A nanobody against a bacterial response regulator

The starting design was a nanobody modelled with its CDR3 loop lying along a strand of the target, a response regulator from a candidate division NC10 bacterium. Its CDR2 and framework leaned on a neighbouring helix. All structures and outcomes here were computed, and no affinity was measured.

Target: MDARLILVVDRDIAVRQSLIDLLSLEGHEVDGAEDAEAALLLLEQRRYELVIADVRMAGLDGPGLVAALHERFADSPPRVVFLTGQTFDPQYGGFLADLRAPMLMKPLRPGPALELITRVLAE

Starting nanobody: QVQLQESGGGLVQAGGSLRLSCTYSGQTFSIIGIGWFRQAPGKERETVATIWMNSGFTQYADAVKGRFTISRDNAKDTVYLEMNSLKPEDTAVYYCASLIPIGYRDYQLNWGQGTQVTVSS

Predicted complex (target, then binder):
């Protein structure tokens, strides 16, 4: 069982703390960041294997975060899982579909969330 | 709470140099890293350079490597950005921001007010 370094990015402290608690119980190291700019600072200093990020964020959003990861960490980018509150997001649905990134629906359910994250980390 | 105050911005000719200062005060024990960021008109704010307070580890954006240096003086509670060989494309408002915890392994950025750097050709 390999511990992984995971970064959770969401404005909502309850979402971040839920994922931090859930994934830490599985033996992972998990950091949280309130927005993408804080996340990018952490990414400069630690090698995260997975970023779990809200697709909808003020300032730098999901598309902006992906662009930044590609630009700054292209040689070994982290895997990305997006959090979304809408099945058909009018602003981000096209982006999510085109990227084919794995997604978690809010409100988060521990079982399905763990199953997806474990699958992504195994790939 | 942590307060940040930037200084040292101004107008400079291309090829010139400036040193920005970021003085931090308040509950400074909570700061785990300090970064310089910049925002040009009509562009997204971007990271320029970072320094991790415990280790002294530094990192730079590709566009500024070899030209900019981040450093700190713990006696003065100040982080510096030395900017050499400045180019017109370095023109931006420069912000310092401190990375501080808001819970167990949970972080946010706390921003300064910004200082204008203008590089003329």
């Amino acid at each position: 069982m390999d511990a992984r370094l995971i970064l959770v990015v969401d404005r909502d402290i309850a979402v971040r703390q839920s994922l931090i608690d859930l994934l830490s119980l599985e033996g992972h190291e998990v950091d949280g960041a309130e927005d993408a700019e804080a996340a990018l600072l952490l990414l400069e200093q630690r090698r995260y294997e997975l970023v779990i990020a809200d697709v909808r964020m003020a300032g730098l959003d999901g598309p902006g975060l992906v662009a930044a990861l590609h630009e700054r960490f292209a040689d070994s980018p982290p895997r990305v899982v997006f959090l979304t509150g809408q099945t058909f997001d009018p602003q981000y649905g096209g982006f999510l579909a085109d990227l084919r990134a794995p997604m978690l629906m809010k409100p988060l359910r521990p079982g399905p969330a763990l199953e997806l994250i474990t699958r992504v980390l195994a790939e | 709470q942590v307060q940040l105050q930037e200084s040292g911005g101004g107008l400079v000719q291309a090829g010139g140099s400036l040193r920005l200062s970021c003085t931090y005060s308040g509950q400074t024990f909570s700061i785990i890293g300090i970064g310089w960021f910049r925002q040009a008109p009509g562009k997204e704010r971007e990271t320029v350079a970072t320094i991790w307070m415990n280790s002294g580890f530094t990192q730079y954006a590709d566009a500024v490597k070899g030209r900019f240096t981040i450093s700190r003086d713990n006696a003065k509670d100040t982080v510096y950005l030395e900017m050499n060989s400045l180019k017109p494309e370095d023109t931006a408002v420069y912000y310092c921001a401190s990375l501080i915890p808001i819970g167990y392994r949970d972080y946010q950025l706390n921003w300064g007010q910004g200082t204008q750097v203008t590089v003329s050709s």

Numbering runs sequentially along each chain and follows no antibody scheme. The target's strand spanned Glu29 to Ala33 and led through a short loop into the helix bearing Glu37, Ala38, Leu41, Leu42, Glu44 and Gln45. On the other side, a helical surface presented Arg16, Gln17 and Ile20. Each mutant was made from the best design so far, called the parent, and compared with it.

1. The edit was aspartate 106 to asparagine, in CDR3. The aspartate formed a salt bridge with the target's Arg16, hydrogen-bonded to Gln17, and rested against Ile20 and Gly32. The mutant's affinity was estimated to be lower than the parent's, and the edit was dropped. No reliable pose emerged. Asparagine keeps the shape but removes the charge, so losing the attraction to Arg16 was a plausible cost.

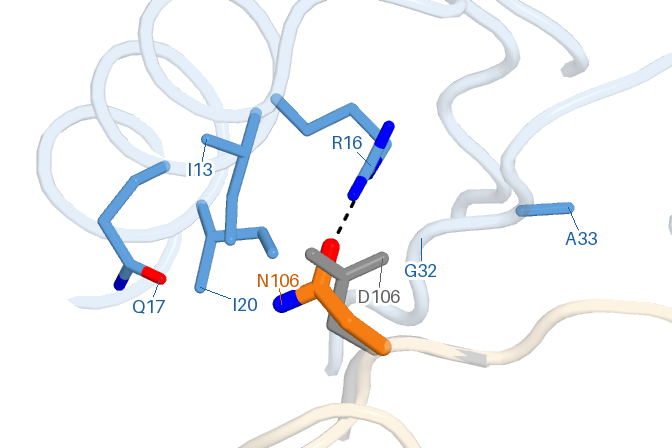
Aspartate 106 to asparagine near the target's Arg16, Gln17 and Ile20, with the old side chain gray, the new one orange and target residues blue. The close-ups each come from a single predicted structure, whose polar contacts are dashed; a bond that most other predictions lack is treated as absent in the text.

2. The edit was leucine 99 to tyrosine, in CDR3, where the leucine lay against the target's Leu41 and Leu42. Judged against the parent, the mutant's predicted hold was far looser, and the leucine stayed. The mutant could not be placed with confidence. A long, rigid ring with a polar tip may have fitted poorly among these nonpolar side chains.

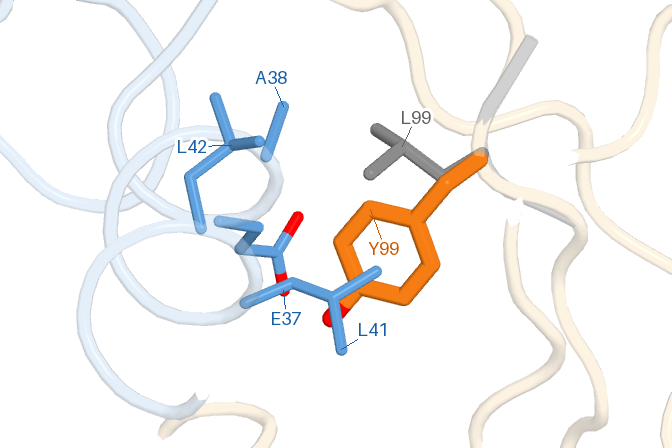
Leucine 99 to tyrosine, overlaid on the parent's pose beside the target's Ala38, Leu41 and Leu42.

3. Two CDR3 edits came together, leucine 99 to isoleucine and leucine 109 to isoleucine. Leu99 touched the target's Leu41 and Leu42, while Leu109 touched Glu37 and Ala38. With both in place, the binder was predicted to underperform the parent by a wide margin, and neither was kept. Its pose was uncertain. Isoleucine is just as greasy but branches nearer the backbone, which suggested that shape mattered at one or both sites.

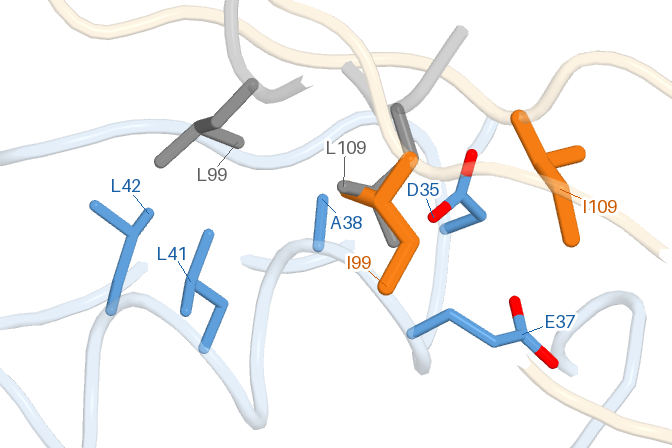
Leucines 99 and 109 to isoleucine, with the target's Glu37, Ala38, Leu41 and Leu42.

4. The edit was tyrosine 107 to aspartate, in CDR3. The tyrosine leaned on the target's Asp31 and Leu42, and its backbone hydrogen-bonded to the backbones of Gly32 and Glu34. Predicted binding worsened sharply, so the parent stood. No dependable pose was found. The edit probably both removed the ring's packing and brought a negative charge close to the already acidic Asp31 and Glu34.

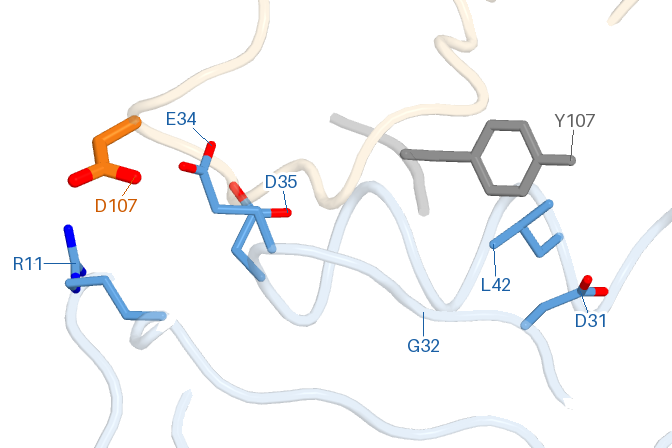
Tyrosine 107 to aspartate, overlaid on the parent's pose near the target's Asp31, Gly32, Glu34 and Leu42.

5. The edit was glutamine 59 to alanine, in CDR2. The glutamine lay against the target's Glu44 and hydrogen-bonded to its backbone. Affinity was estimated to be higher than the parent's, and this mutant became the new parent. Ala59 only grazed Glu44, so its own contacts did not explain the gain. A shorter side chain may have let neighbouring residues settle more comfortably against the helix.

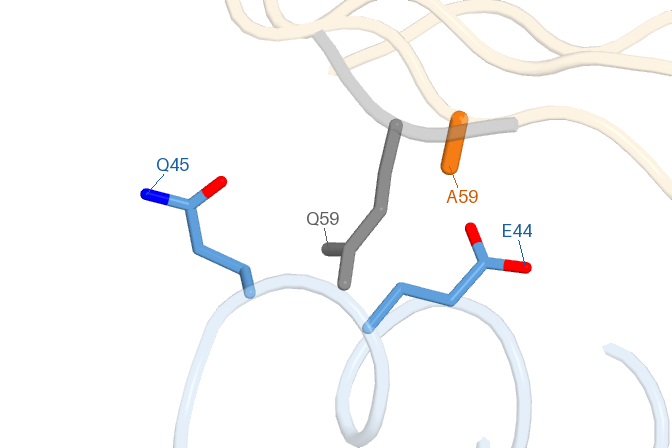
Glutamine 59 to alanine, beside the target's Glu44 and Gln45.

6. The edit was tryptophan 52 to tyrosine, also in CDR2. In this parent, the tryptophan covered the target's Leu41, Leu42 and Gln45 and hydrogen-bonded to Gln45. The mutant's modelled hold was firmer, and the edit was carried forward. Tyr52 hydrogen-bonded to Glu44 and the backbone of Leu41 while packing against Glu44 and Gln45. Elsewhere, the binder's Arg105 gained packing against Glu29. A smaller ring with a hydroxyl, able both to donate and to accept hydrogen bonds, probably suited this polar end of the helix.

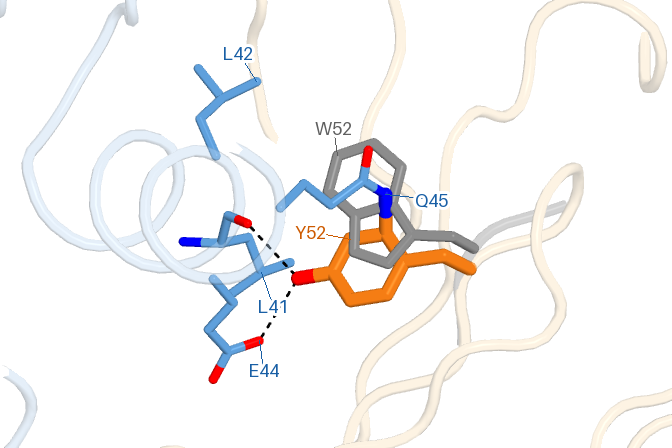
Tryptophan 52 to tyrosine, with the target's Leu41, Leu42, Glu44 and Gln45.

7. The edit was again aspartate 106 to asparagine, now alongside Ala59 and Tyr52. Here the aspartate touched the target's Arg16 and Gly32 and formed a salt bridge with Arg16. With asparagine in place, the binder was expected to underperform the parent, and the aspartate stayed. Asn106 made a hydrogen bond to Arg16, which in this setting was apparently a poor trade for the charge pair and packing.

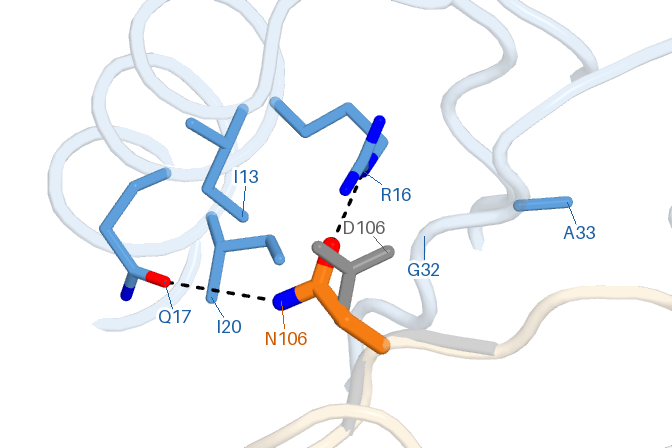
Aspartate 106 to asparagine, near the target's Arg16, Gln17 and Gly32.

8. The edit was arginine 105 to glycine, in CDR3. The arginine formed salt bridges with the target's Glu29 and Asp31 and hydrogen-bonded to the backbone of Val30, although it sat near the like-charged Arg46. Its own backbone paired with that of Gly32. Computed binding became much worse, and the edit was discarded. The model gave no trustworthy pose. Glycine offers nothing to the acidic strand, and its flexibility may also have loosened the backbone pairing.

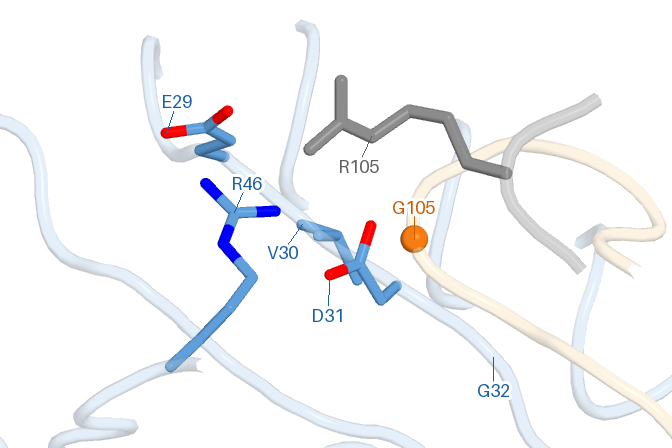
Arginine 105 to glycine, overlaid on the parent's pose near the target's Glu29, Asp31, Gly32 and Arg46.

9. The edit was asparagine 54 to arginine, at a CDR2 position with no consistent contact with the target. The mutant's affinity was estimated to be close to the parent's, and the parent was retained. Arg54 found no lasting partner either. Although the target offered many acidic residues, a positive charge away from them seemed to add little.

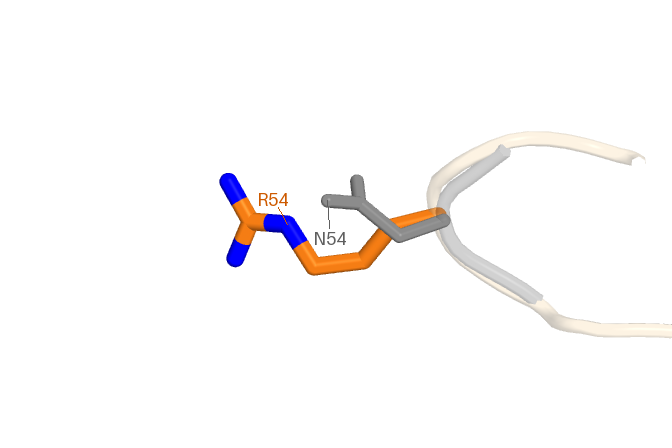
Asparagine 54 to arginine, with no target residue near enough to be drawn.

10. The edits were leucine 99 to methionine and leucine 109 to tryptophan. Leu99 now touched the target's Ala38, Leu41 and Leu42, and Leu109 touched Glu37 and Ala38. Against the parent, the predicted hold was far looser, and both edits were dropped. Met99 kept the same partners, while Trp109 spread across Glu34, Glu37, Ala38 and Leu41 and gained hydrogen bonds to Glu34 and Asp35. The binder's Thr47 and Phe57 picked up contacts too. However, its Arg45 lost a salt bridge to the target's Glu37, and its Phe37 and Thr50 lost touch with Leu41. The pair may have shifted the nanobody on the helix, though neither edit could be blamed individually.

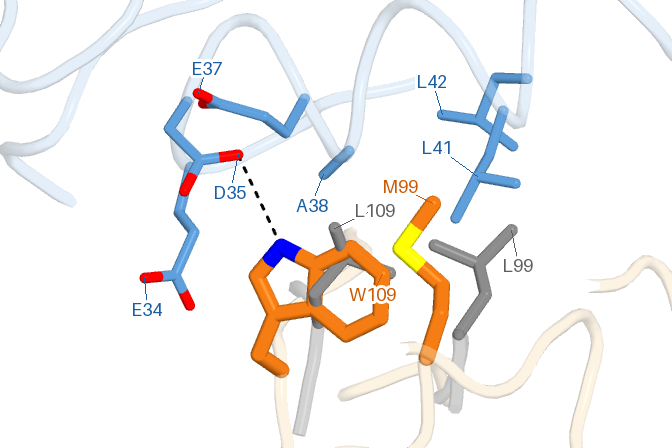
Leucine 99 to methionine and leucine 109 to tryptophan, with the target's Glu34, Asp35, Glu37, Ala38, Leu41 and Leu42.

11. The edit was aspartate 106 to valine, at the residue that touched the target's Gly32 and formed a salt bridge with Arg16. With valine in place, the binder was predicted to fall short of the parent, which was kept. Val106 still rested against Arg16 and Gly32, and the binder's Ile102 gained contact with Glu34. Nonpolar packing apparently could not replace the polar interaction with Arg16.

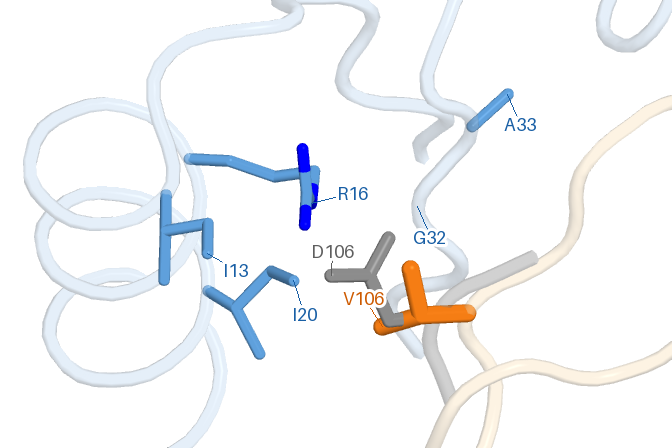
Aspartate 106 to valine, near the target's Arg16, Ile20 and Gly32.

12. The edit was alanine 59 to glycine, removing a methyl group that only brushed the target's Glu44. Predicted binding held about level, and the alanine stayed. Gly59 made similarly faint contact. Together with the earlier glutamine result, this suggested that the position was best left small, with the methyl itself contributing little.

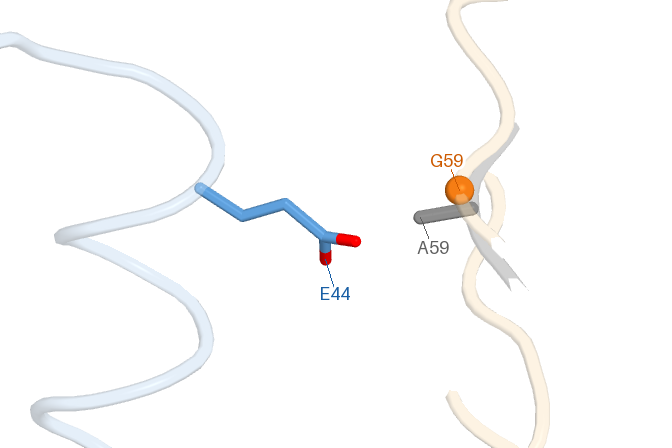
Alanine 59 to glycine, beside the target's Glu44.

13. The edits were leucine 99 to serine and leucine 109 to methionine. Between them, these leucines covered the target's Glu37, Ala38, Leu41 and Leu42. Affinity was estimated to be far below the parent's, and neither edit was kept. No convincing pose emerged. A small, polar serine would be expected to cover the nonpolar patch poorly, but its effect could not be separated from the methionine's.

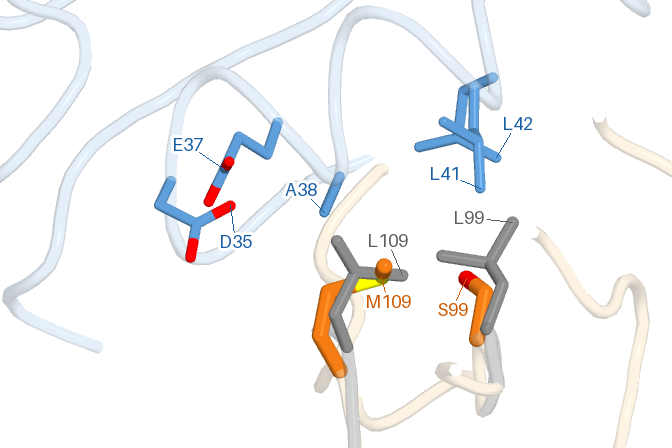
Leucine 99 to serine and leucine 109 to methionine, overlaid on the parent's pose near the target's Glu37, Ala38, Leu41 and Leu42.

14. The edits were proline 101 to leucine and aspartate 106 to asparagine, both in CDR3. Pro101 had no regular contact with the target, while Asp106 touched Gly32 and paired with Arg16. The mutant's computed hold was firmer than the parent's, and both edits were carried forward. Leu101 also stayed clear of the target, but Asn106 now touched Ile13 and hydrogen-bonded to both Arg16 and Gln17. Asparagine alone had fared worse on this same parent, so the gain appeared to need Leu101, which was never tried by itself. Removing proline's backbone constraint may have let the loop seat differently.

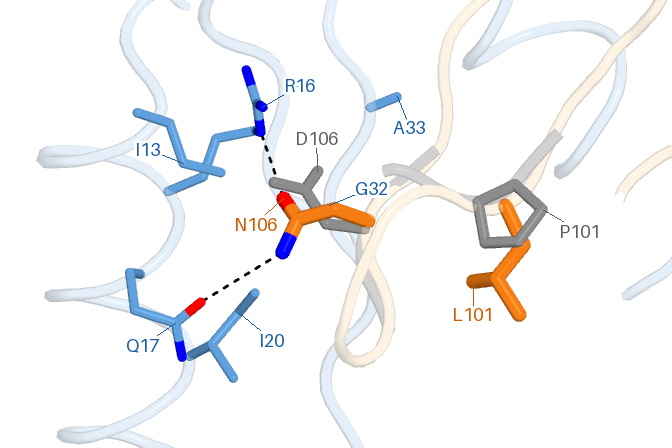
Proline 101 to leucine and aspartate 106 to asparagine, with the target's Ile13, Arg16 and Gln17.

15. The edits were tyrosine 107 to methionine and leucine 109 to phenylalanine. Tyr107 lay against the target's Asp31 and Leu42 and paired its backbone with Gly32 and Glu34, while Leu109 touched Glu37 and Ala38. With these in place, the binder was predicted to underperform the parent badly, and both were discarded. Its placement was unresolved. Losing the flat ring at 107, adding bulk at 109, or both could have been responsible.

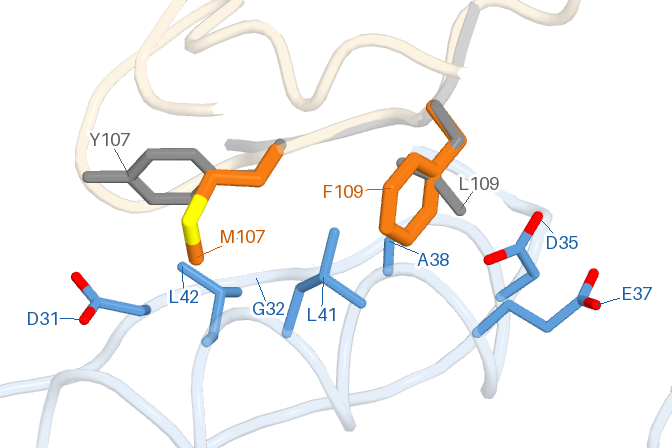
Tyrosine 107 to methionine and leucine 109 to phenylalanine, overlaid on the parent's pose near the target's Asp31, Glu37, Ala38 and Leu42.

The best design overall was mutant 14, carrying Tyr52, Ala59, Leu101 and Asn106. It was predicted to bind far better than the start, although its modelled interface was only moderately certain.

Final nanobody: QVQLQESGGGLVQAGGSLRLSCTYSGQTFSIIGIGWFRQAPGKERETVATIYMNSGFTAYADAVKGRFTISRDNAKDTVYLEMNSLKPEDTAVYYCASLILIGYRNYQLNWGQGTQVTVSS

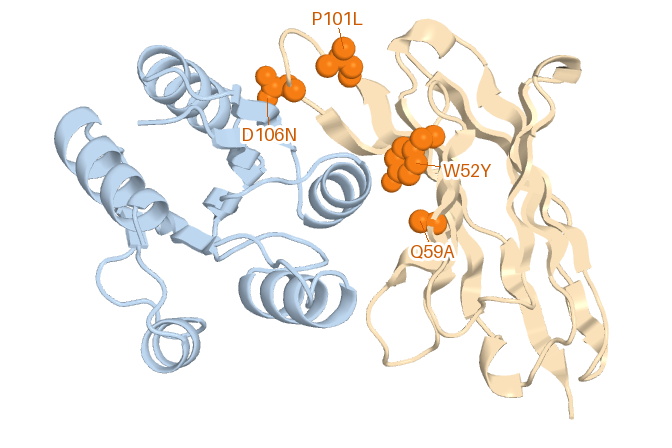
The final complex, with the target pale blue, the binder pale orange and the side chains that differ from the start as orange spheres.

The predictions favored a CDR3 that paired its backbone with the target's Gly32 and Glu34, offered Arg105 to Glu29 and Asp31, and laid Tyr107 across Asp31 and Leu42. On the adjoining helix, they favored leucine at binder position 99 against Ala38, Leu41 and Leu42. Leucine also looked safest at 109, though it was never changed alone. The binder's framework supported this arrangement, with Phe37 on Leu41, and Arg45 and Trp111 at the target's Glu37.

Near the target's Glu44 and Gln45, the predictions favored tyrosine at binder position 52 and a small residue at 59. Facing Arg16, they favored a polar residue at 106: aspartate with Pro101, or asparagine when accompanied by Leu101. They argued against stripping the side chain from 105, putting an acid at 107, or changing the size or branching of the leucine pair, even when doing so created new contacts.